# A nanobody against a bacterial DUF1653 protein

The binder covered a surface of this bacterial DUF1653 domain-containing protein made up of the N-terminal strand, a short helix and the loops that follow it. Aromatic side chains sat there among acidic and basic ones. All structures and binding effects described here were predicted by computer, and none was measured.

Target sequence: MIYDVAKGQRFKHYKGGTYKFLCFATHTEQEQGLVVYTDENSQVWARPVDMFFGYTDDGTKRFVEINEWEEYE

Starting nanobody: QVQLVESGGGVVQTGDSLMLSCTVSGHILDSYVVGWFRQTPRKQREFVAAIPWDPSLRIYGNSVKGRFTVSRDNAKNMVYLRMNSLKPEDTAVYFCAVGGPSWIVRPTASDALYWGQGTQVTVSS

The two are predicted to dock like this:
Amino acid sequence: MIYDVAKGQRFKHYKGGTYKFLCFATHTEQEQGLVVYTDENSQVWARPVDMFFGYTDDGTKRFVEINEWEEYE
Amino acid sequence: QVQLVESGGGVVQTGDSLMLSCTVSGHILDSYVVGWFRQTPRKQREFVAAIPWDPSLRIYGNSVKGRFTVSRDNAKNMVYLRMNSLKPEDTAVYFCAVGGPSWIVRPTASDALYWGQGTQVTVSS
């Protein structure tokens, strides 16, 4: 499968913190889709696509898109 | 109850573009996913593309990479499939479907919650 997201899209996590989308990756051993992203300290993270774009058990969106253009300028 | 109605199918030539529409009636949770599948005679339904109801990403099958685009019109409760550079191999009945959150990583036809009636796309050489 192939995923598409706006390049450089930023997100707000529901527990706080701001993150920037870098790319998609595939976990070679599990063949699992991953989101690769950075935090505010430039640390790089990876998370399964369904955990990144998913909801908590109580229905809260885990990562909410930010209007990055307005904040960046 | 959710209803899905496809439109826009027809006969086109190799290299042409075509846009399919899916009108979604009823209530769908934001975490649900609207997808396009296609089927030829004697074969299982093949995943084509999908988009969550709360649109955050677009999802494509490998066979349509770079040629098809899925999108959603939030105001009209419609999902679109734009098909470019059509080939005879794209000839099929195209179905709109709804699945749960698992469709982000595994859009499986057997797990669909709702199906449309299908619309025929025929690509001649």

Both chains are numbered sequentially, without an antibody numbering scheme. Every swap was made in the binder, and each candidate was built on and compared with the current lead, initially the starting nanobody.

## The aromatic patch and the helix

In the model, L57Y appeared to leave the binder worse at binding the target. The CDR2 leucine had rested against target Y3 and F53, and tyrosine kept both neighbours. Binder S56 even gained hydrogen bonds to target E65, and binder V105 one to target Y3. The contacts did not explain the loss, though the ring may have fitted less comfortably.

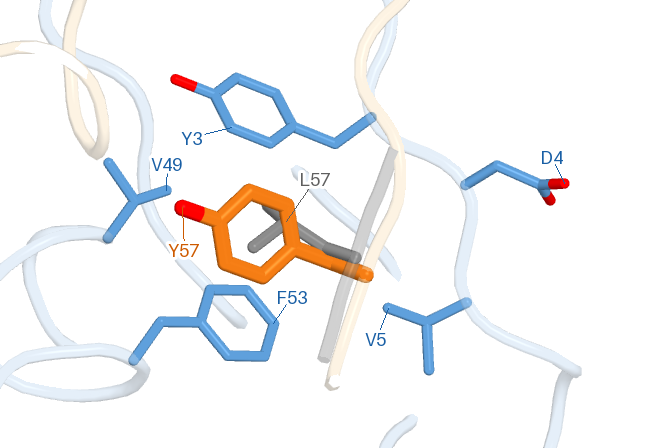
L57Y near target Y3, V49 and F53, with the old side chain gray, the new one orange and target residues blue. Only one of the repeated predictions is pictured each time, with dashes for its possible hydrogen bonds; only those that persist from model to model count as bonds in the text.

The binder with I104W was predicted to be a far weaker hit than the current lead. In CDR3, I104 had leaned on target F53 while its backbone hydrogen-bonded to target Y3. With tryptophan, no reliable placement was found, suggesting too little room for so large a ring.

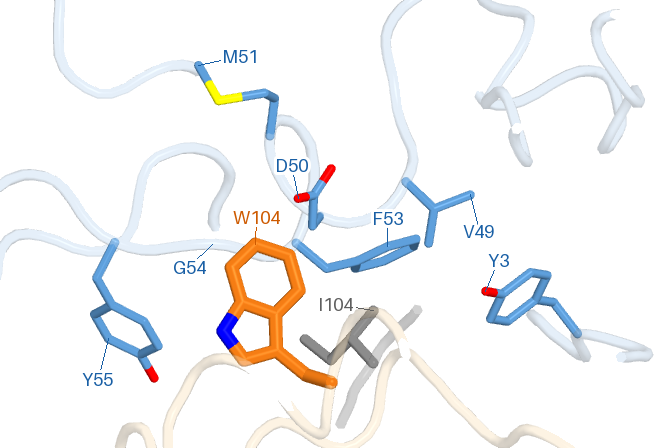
I104W laid onto the earlier design's pose, near target Y3, V49, D50 and F53.

With V105N introduced, predicted affinity fell sharply. This CDR3 valine had lain against D50 in the target's helix, and the asparagine variant could not be docked convincingly. A short polar amide may have been a poor substitute for hydrocarbon packing.

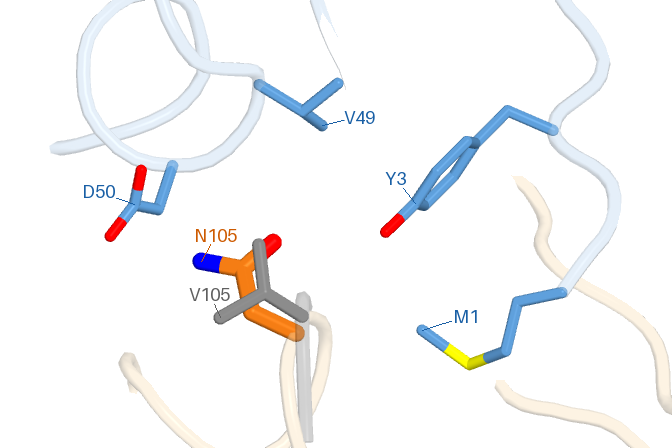
V105N overlaid on the earlier pose, beside target Y3, V49 and D50.

## The CDR1 and CDR3 edges

Incorporating S31K was expected to reduce affinity greatly. The small CDR1 serine had sat against target Y55, and the variant had no dependable pose. Lysine may have crowded that ring or brought its charge too near target K61.

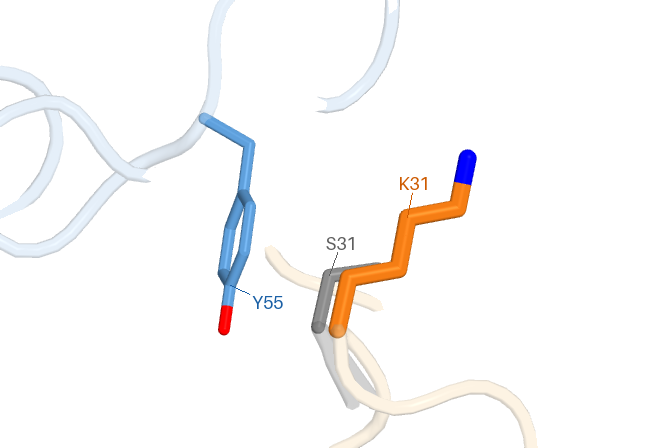
S31K superimposed on the earlier pose, next to target Y55.

The complex between the target and the V105K variant was predicted to be tighter than that of the current lead. Lysine lay against target D50 as valine had. Unlike asparagine, it offers a long hydrocarbon stem and a charge complementary to aspartate, although no salt bridge appeared. Elsewhere, binder P55 met target F53 and binder S56 hydrogen-bonded to target E65, so some of the benefit may have been indirect. This candidate became the lead.

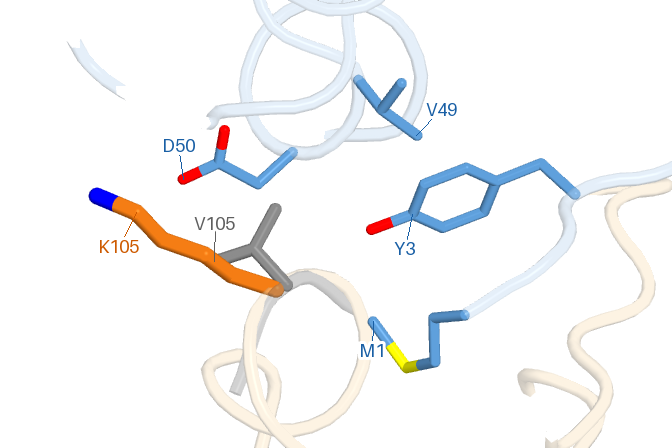
V105K with target M1, Y3, V49 and D50.

In simulations of the complex, the D30L variant bound far less favorably than the current lead. The CDR1 aspartate had only grazed target Y55, yet the leucine variant lacked a credible pose. So faint a contact did not account for the drop.

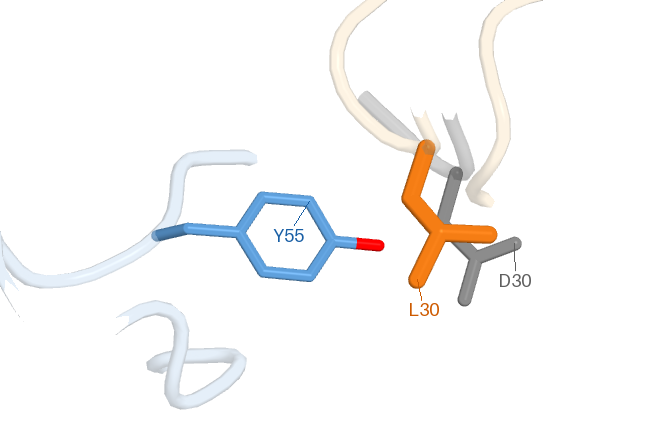
D30L laid onto the earlier pose, beside target Y55.

## Across the CDR loops

In the model, D30L/P55Y/R58Y/I104V appeared to improve binding. In CDR2, binder P55 had touched only target F53. The tyrosine replacing it spread over target F53, G54, Y55 and K61 and hydrogen-bonded to the backbone of target G54, R62 and F63. Binder Y58 gave up arginine's salt bridge to target D4, but kept the backbone pairing and packed against target D4 and V5. Binder L30 made a backbone hydrogen bond to target Y55, while binder V104 retained isoleucine's contacts with target Y3, V49 and D50.

Nearby, binder D54 gained a backbone hydrogen bond to target K61, while binder S56 lost part of its hold on target E65 and binder L57 left target V49. The new tyrosine at 55 was a plausible source of the gain, but no swap could be credited alone. All four were carried forward, including D30L, which had fared badly by itself.

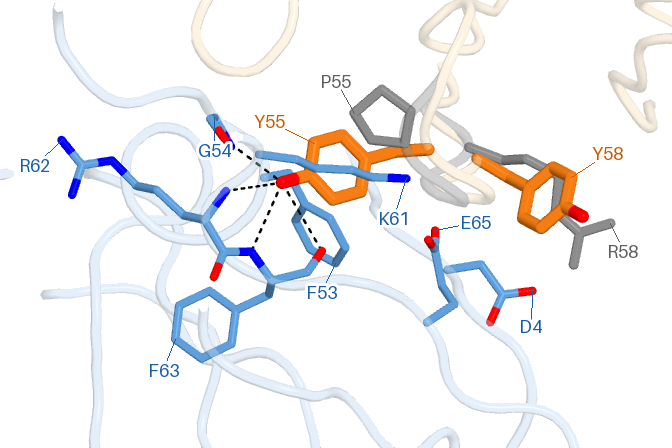
P55Y and R58Y with target D4, F53, G54, K61, R62 and F63.

The binder with K105V was a predicted hit comparable to the current lead. Valine kept the contact with target D50 and added target V49. Lysine's earlier advantage thus seemed to depend on the rest of the binder, with packing alone sufficient here. The lead retained K105.

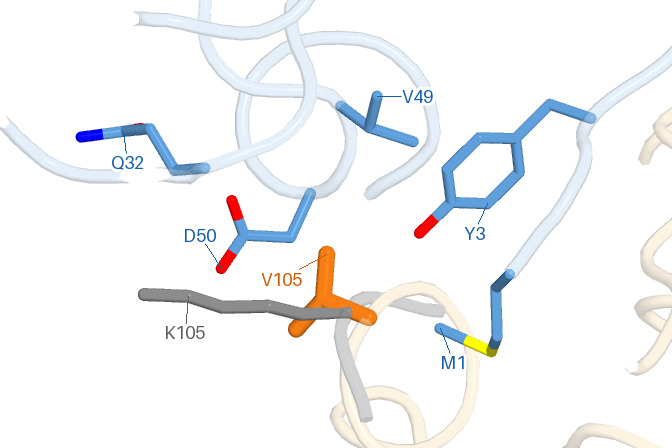
K105V beside target Y3, V49 and D50.

With L30V/Y55K/K105R/P107I introduced, computed affinity dropped steeply, and no trustworthy pose emerged. In the lead, binder L30 had bonded to target Y55, K105 had touched target D50 and P107 had rested on target M1. Lysine at binder 55 removed a well-connected ring and put a positive charge near target K61. That was a likely cost, though losing the proline could also have loosened CDR3.

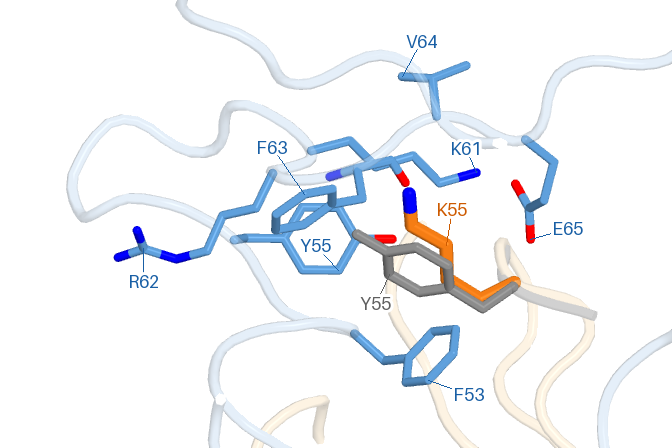
Y55K overlaid on the earlier pose, near target F53, Y55, K61, R62 and F63.

Incorporating S31T/Y55A/V104I/K105V was predicted to reduce affinity. Binder T31 still met target Y55, I104 traded target D50 for F53, and V105 stayed on target D50. Alanine at binder 55, however, merely brushed target F53, K61 and E65, and the tyrosine's hydrogen bonds were gone. That looked like the main loss, despite a regained bond from binder S56 to target E65, but it was not tested separately.

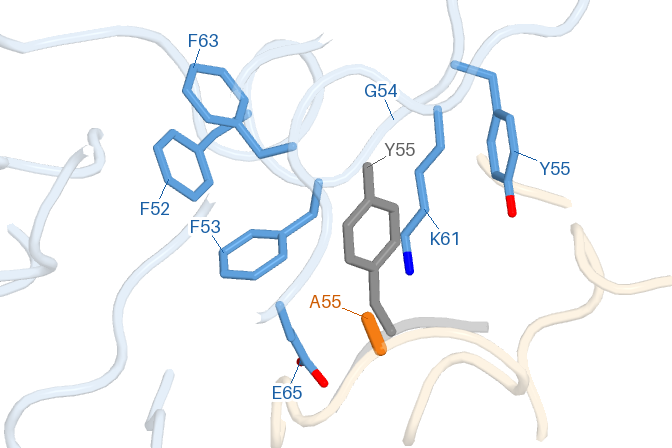
Y55A with target F53, G54, Y55, K61 and E65.

## CDR2 and its surroundings

The complex with the L57V variant was modelled as less tight than that of the current lead. Leucine had reached target Y3, F24 and F53, whereas the shorter valine touched only target V5 and F53. Binder Y55 shifted too, losing its packing on target G54 and exchanging a hydrogen bond to the backbone of target R62 for one to F52. Since tyrosine had also fared worse, this aromatic hollow seemed to suit leucine's size and shape.

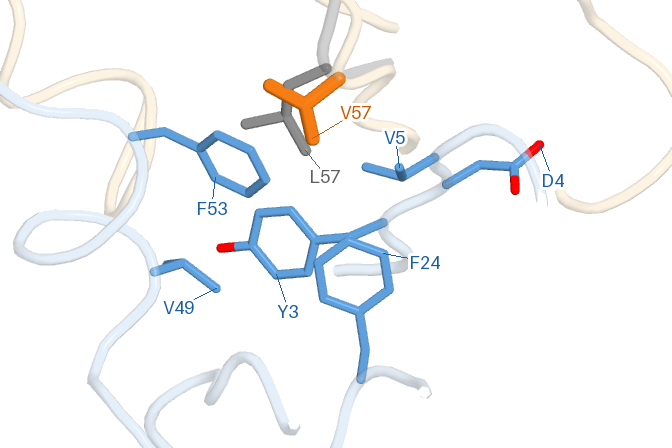
L57V among target Y3, V5, F24 and F53.

In simulations, the D54H variant bound much less favorably than the current lead. Binder D54 had hydrogen-bonded to target Y55 and held target K61 through a salt bridge, packing and a backbone hydrogen bond. Histidine is bulkier and lacks the negative charge, which may be why the variant found no convincing position.

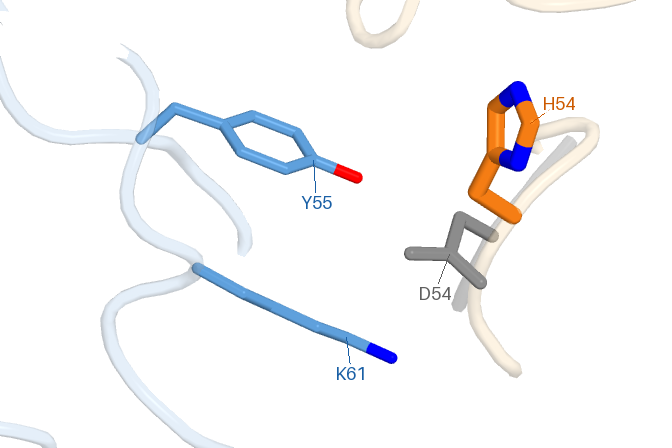
D54H superimposed on the earlier pose, beside target Y55 and K61.

In the model, D54N/L57G/K105H/R106Q appeared to leave the binder far worse at binding, with its placement unresolved. Asparagine removed the charge facing target K61, and glycine removed the side chain lying among target Y3, F24 and F53. In CDR3, binder K105 had touched target D50, while R106 had scarcely reached target M1. Either CDR2 swap might have been costly, but their shares could not be separated.

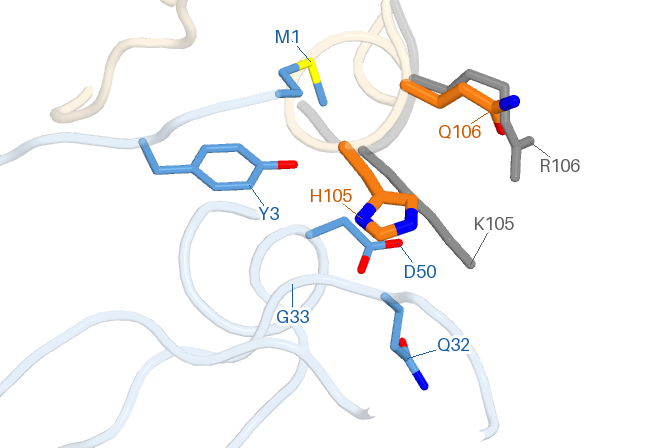
K105H and R106Q laid onto the earlier pose, near target M1, Y3, Q32 and D50.

The binder with D54T was predicted to be a much weaker hit than the current lead, and its pose was uncertain. Threonine is small and can hydrogen-bond, but it cannot form a salt bridge with target K61. Together with the histidine result, this suggested that the carboxylate mattered beyond size or polarity alone.

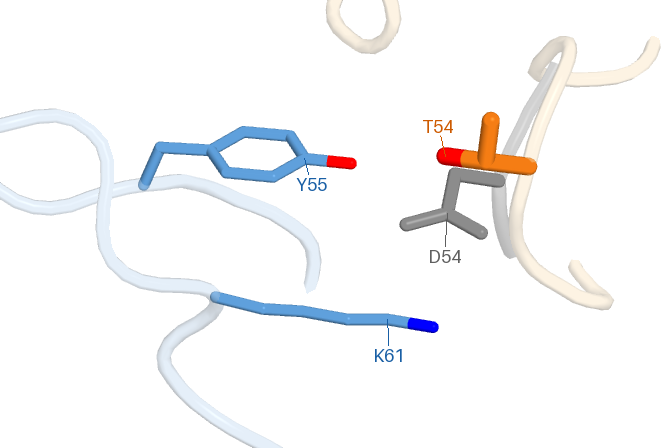
D54T overlaid on the earlier pose, next to target Y55 and K61.

With L30S/Y55G/S56T/R106N introduced, predicted affinity fell a long way. Binder S30 and T56 kept the backbone hydrogen bonds to target Y55 and E65 respectively, and N106 remained at the fringe of target M1. Glycine at binder 55 only skimmed target K61 and E65, and binder D54 lost its backbone bond to target K61. The missing ring, perhaps with a more flexible CDR2, was the likeliest cause, although the swaps came together.

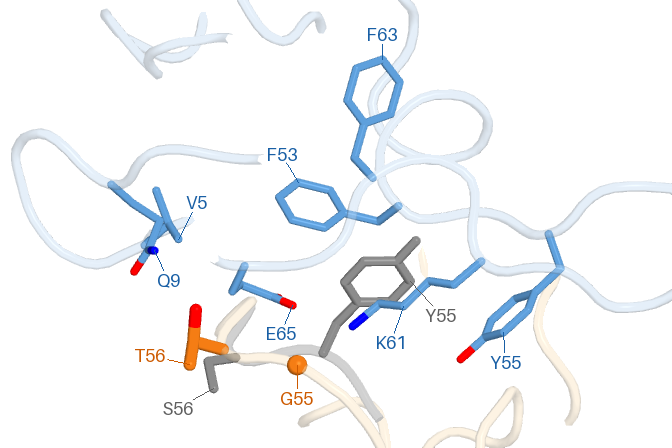
Y55G and S56T with target F53, Y55, K61, F63 and E65.

Incorporating Y55F/L57H/Y58D/R106L was expected to lower affinity substantially, and no reliable complex was obtained. Phenylalanine lacked the hydroxyl available for bonding to the target's backbone, and histidine put a polar ring in leucine's hollow. Aspartate at binder 58 would have faced the like charge of target D4. Binder 106 had had little contact to lose, so suspicion fell on the CDR2 swaps as a group.

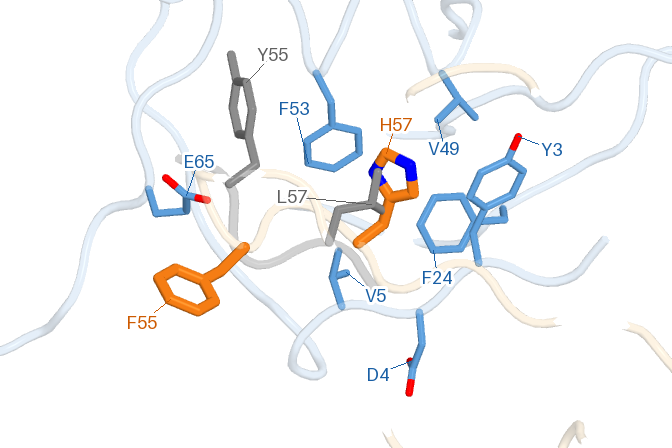
Y55F and L57H superimposed on the earlier pose, near target Y3, F24, F53 and E65.

The complex with the Y58E variant was predicted to be far looser than that of the current lead. Binder Y58 had paired its backbone with target D4 and laid its ring over target D4 and V5. The glutamate variant had no well-defined pose. Repulsion from target D4 was a reasonable explanation, since both arginine and tyrosine had been accommodated there.

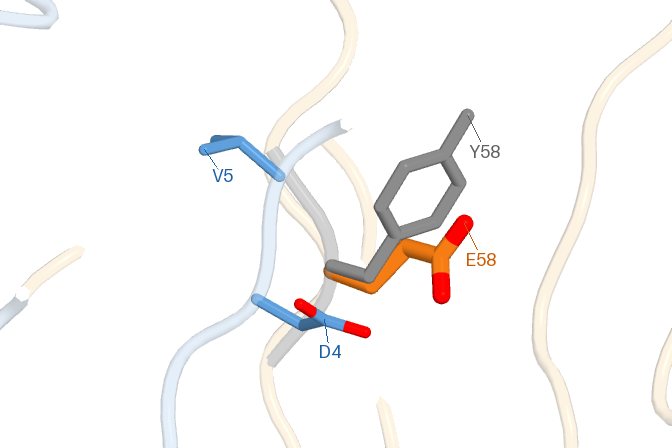
Y58E laid onto the earlier pose, beside target D4 and V5.

In simulations, the D54G/Y55P/Y58R/K105V variant bound far less favorably than the current lead and could not be placed with confidence. Three swaps restored starting residues, giving up binder Y55's network, Y58's packing on target V5 and K105's charge near target D50. Glycine also removed the salt bridge to target K61. The result fitted the other losses at binder 54 without isolating that swap.

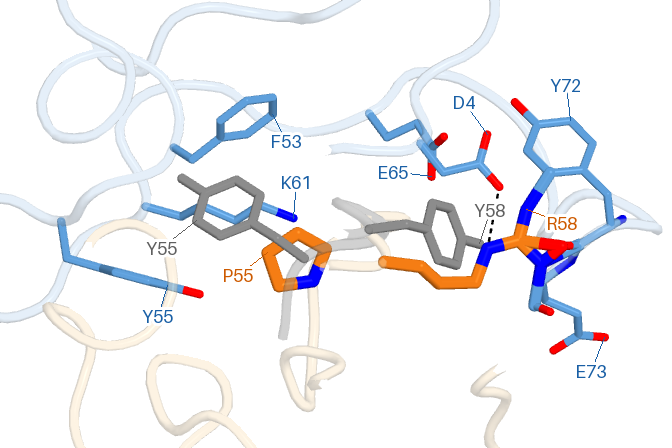
Y55P and Y58R with target D4, F53, Y55, K61 and E65.

In the model, Y58F appeared to leave the binder no better or worse at binding. Phenylalanine preserved the backbone pairing with target D4 and the packing on target D4 and V5, so the hydroxyl seemed dispensable here. The lead kept Y58.

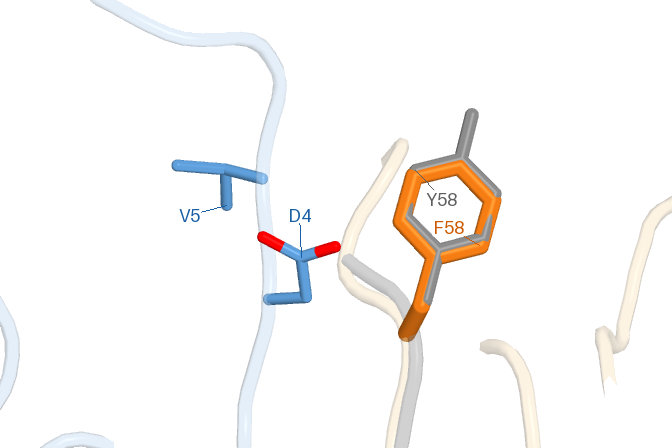
Y58F against target D4 and V5.

## The whole interface

The best design overall carried D30L/P55Y/R58Y/I104V/V105K. It was predicted to bind far better than the starting nanobody, with a confidently modelled interface.

Final nanobody: QVQLVESGGGVVQTGDSLMLSCTVSGHILLSYVVGWFRQTPRKQREFVAAIPWDYSLYIYGNSVKGRFTVSRDNAKNMVYLRMNSLKPEDTAVYFCAVGGPSWVKRPTASDALYWGQGTQVTVSS

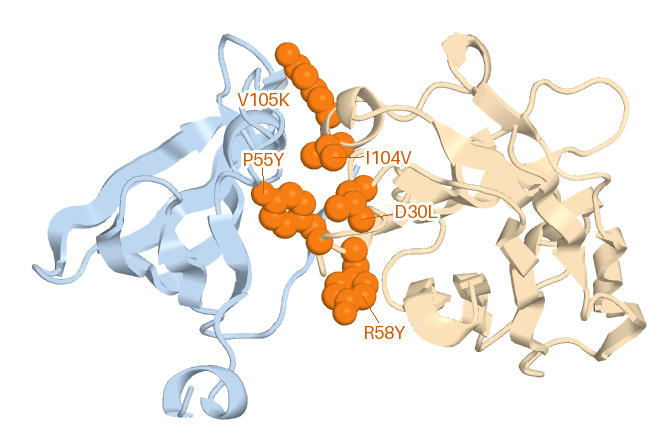
The final complex, with the target pale blue, the binder pale orange and side chains that differ from the start as orange spheres.

The predictions favored a binder anchored through CDR2. Position 54 called for aspartate facing target K61 and Y55, and position 57 for leucine among target Y3, F24 and F53. Tyrosine at 55 offered both packing and hydrogen bonds to the target's loop backbone, though it was only ever changed alongside other residues. Either tyrosine or phenylalanine served at 58, over target D4 and V5.

Around this core, binder 58 and 60 paired backbones with the target's N-terminal strand, and binder F47, I59 and P107 enclosed target M1. These backbone pairings and M1 contacts persisted from start to finish. Against the target's helix, the predictions favored valine or isoleucine at 104 and lysine or valine at 105. Serine suited 31, while leucine at 30 was accepted only in combination.

The predictions argued against removing the charge at binder 54, stripping the ring from 55, resizing 57 or placing an acid at 58 opposite target D4. They also disfavored lysine at 31, tryptophan at 104 and asparagine at 105.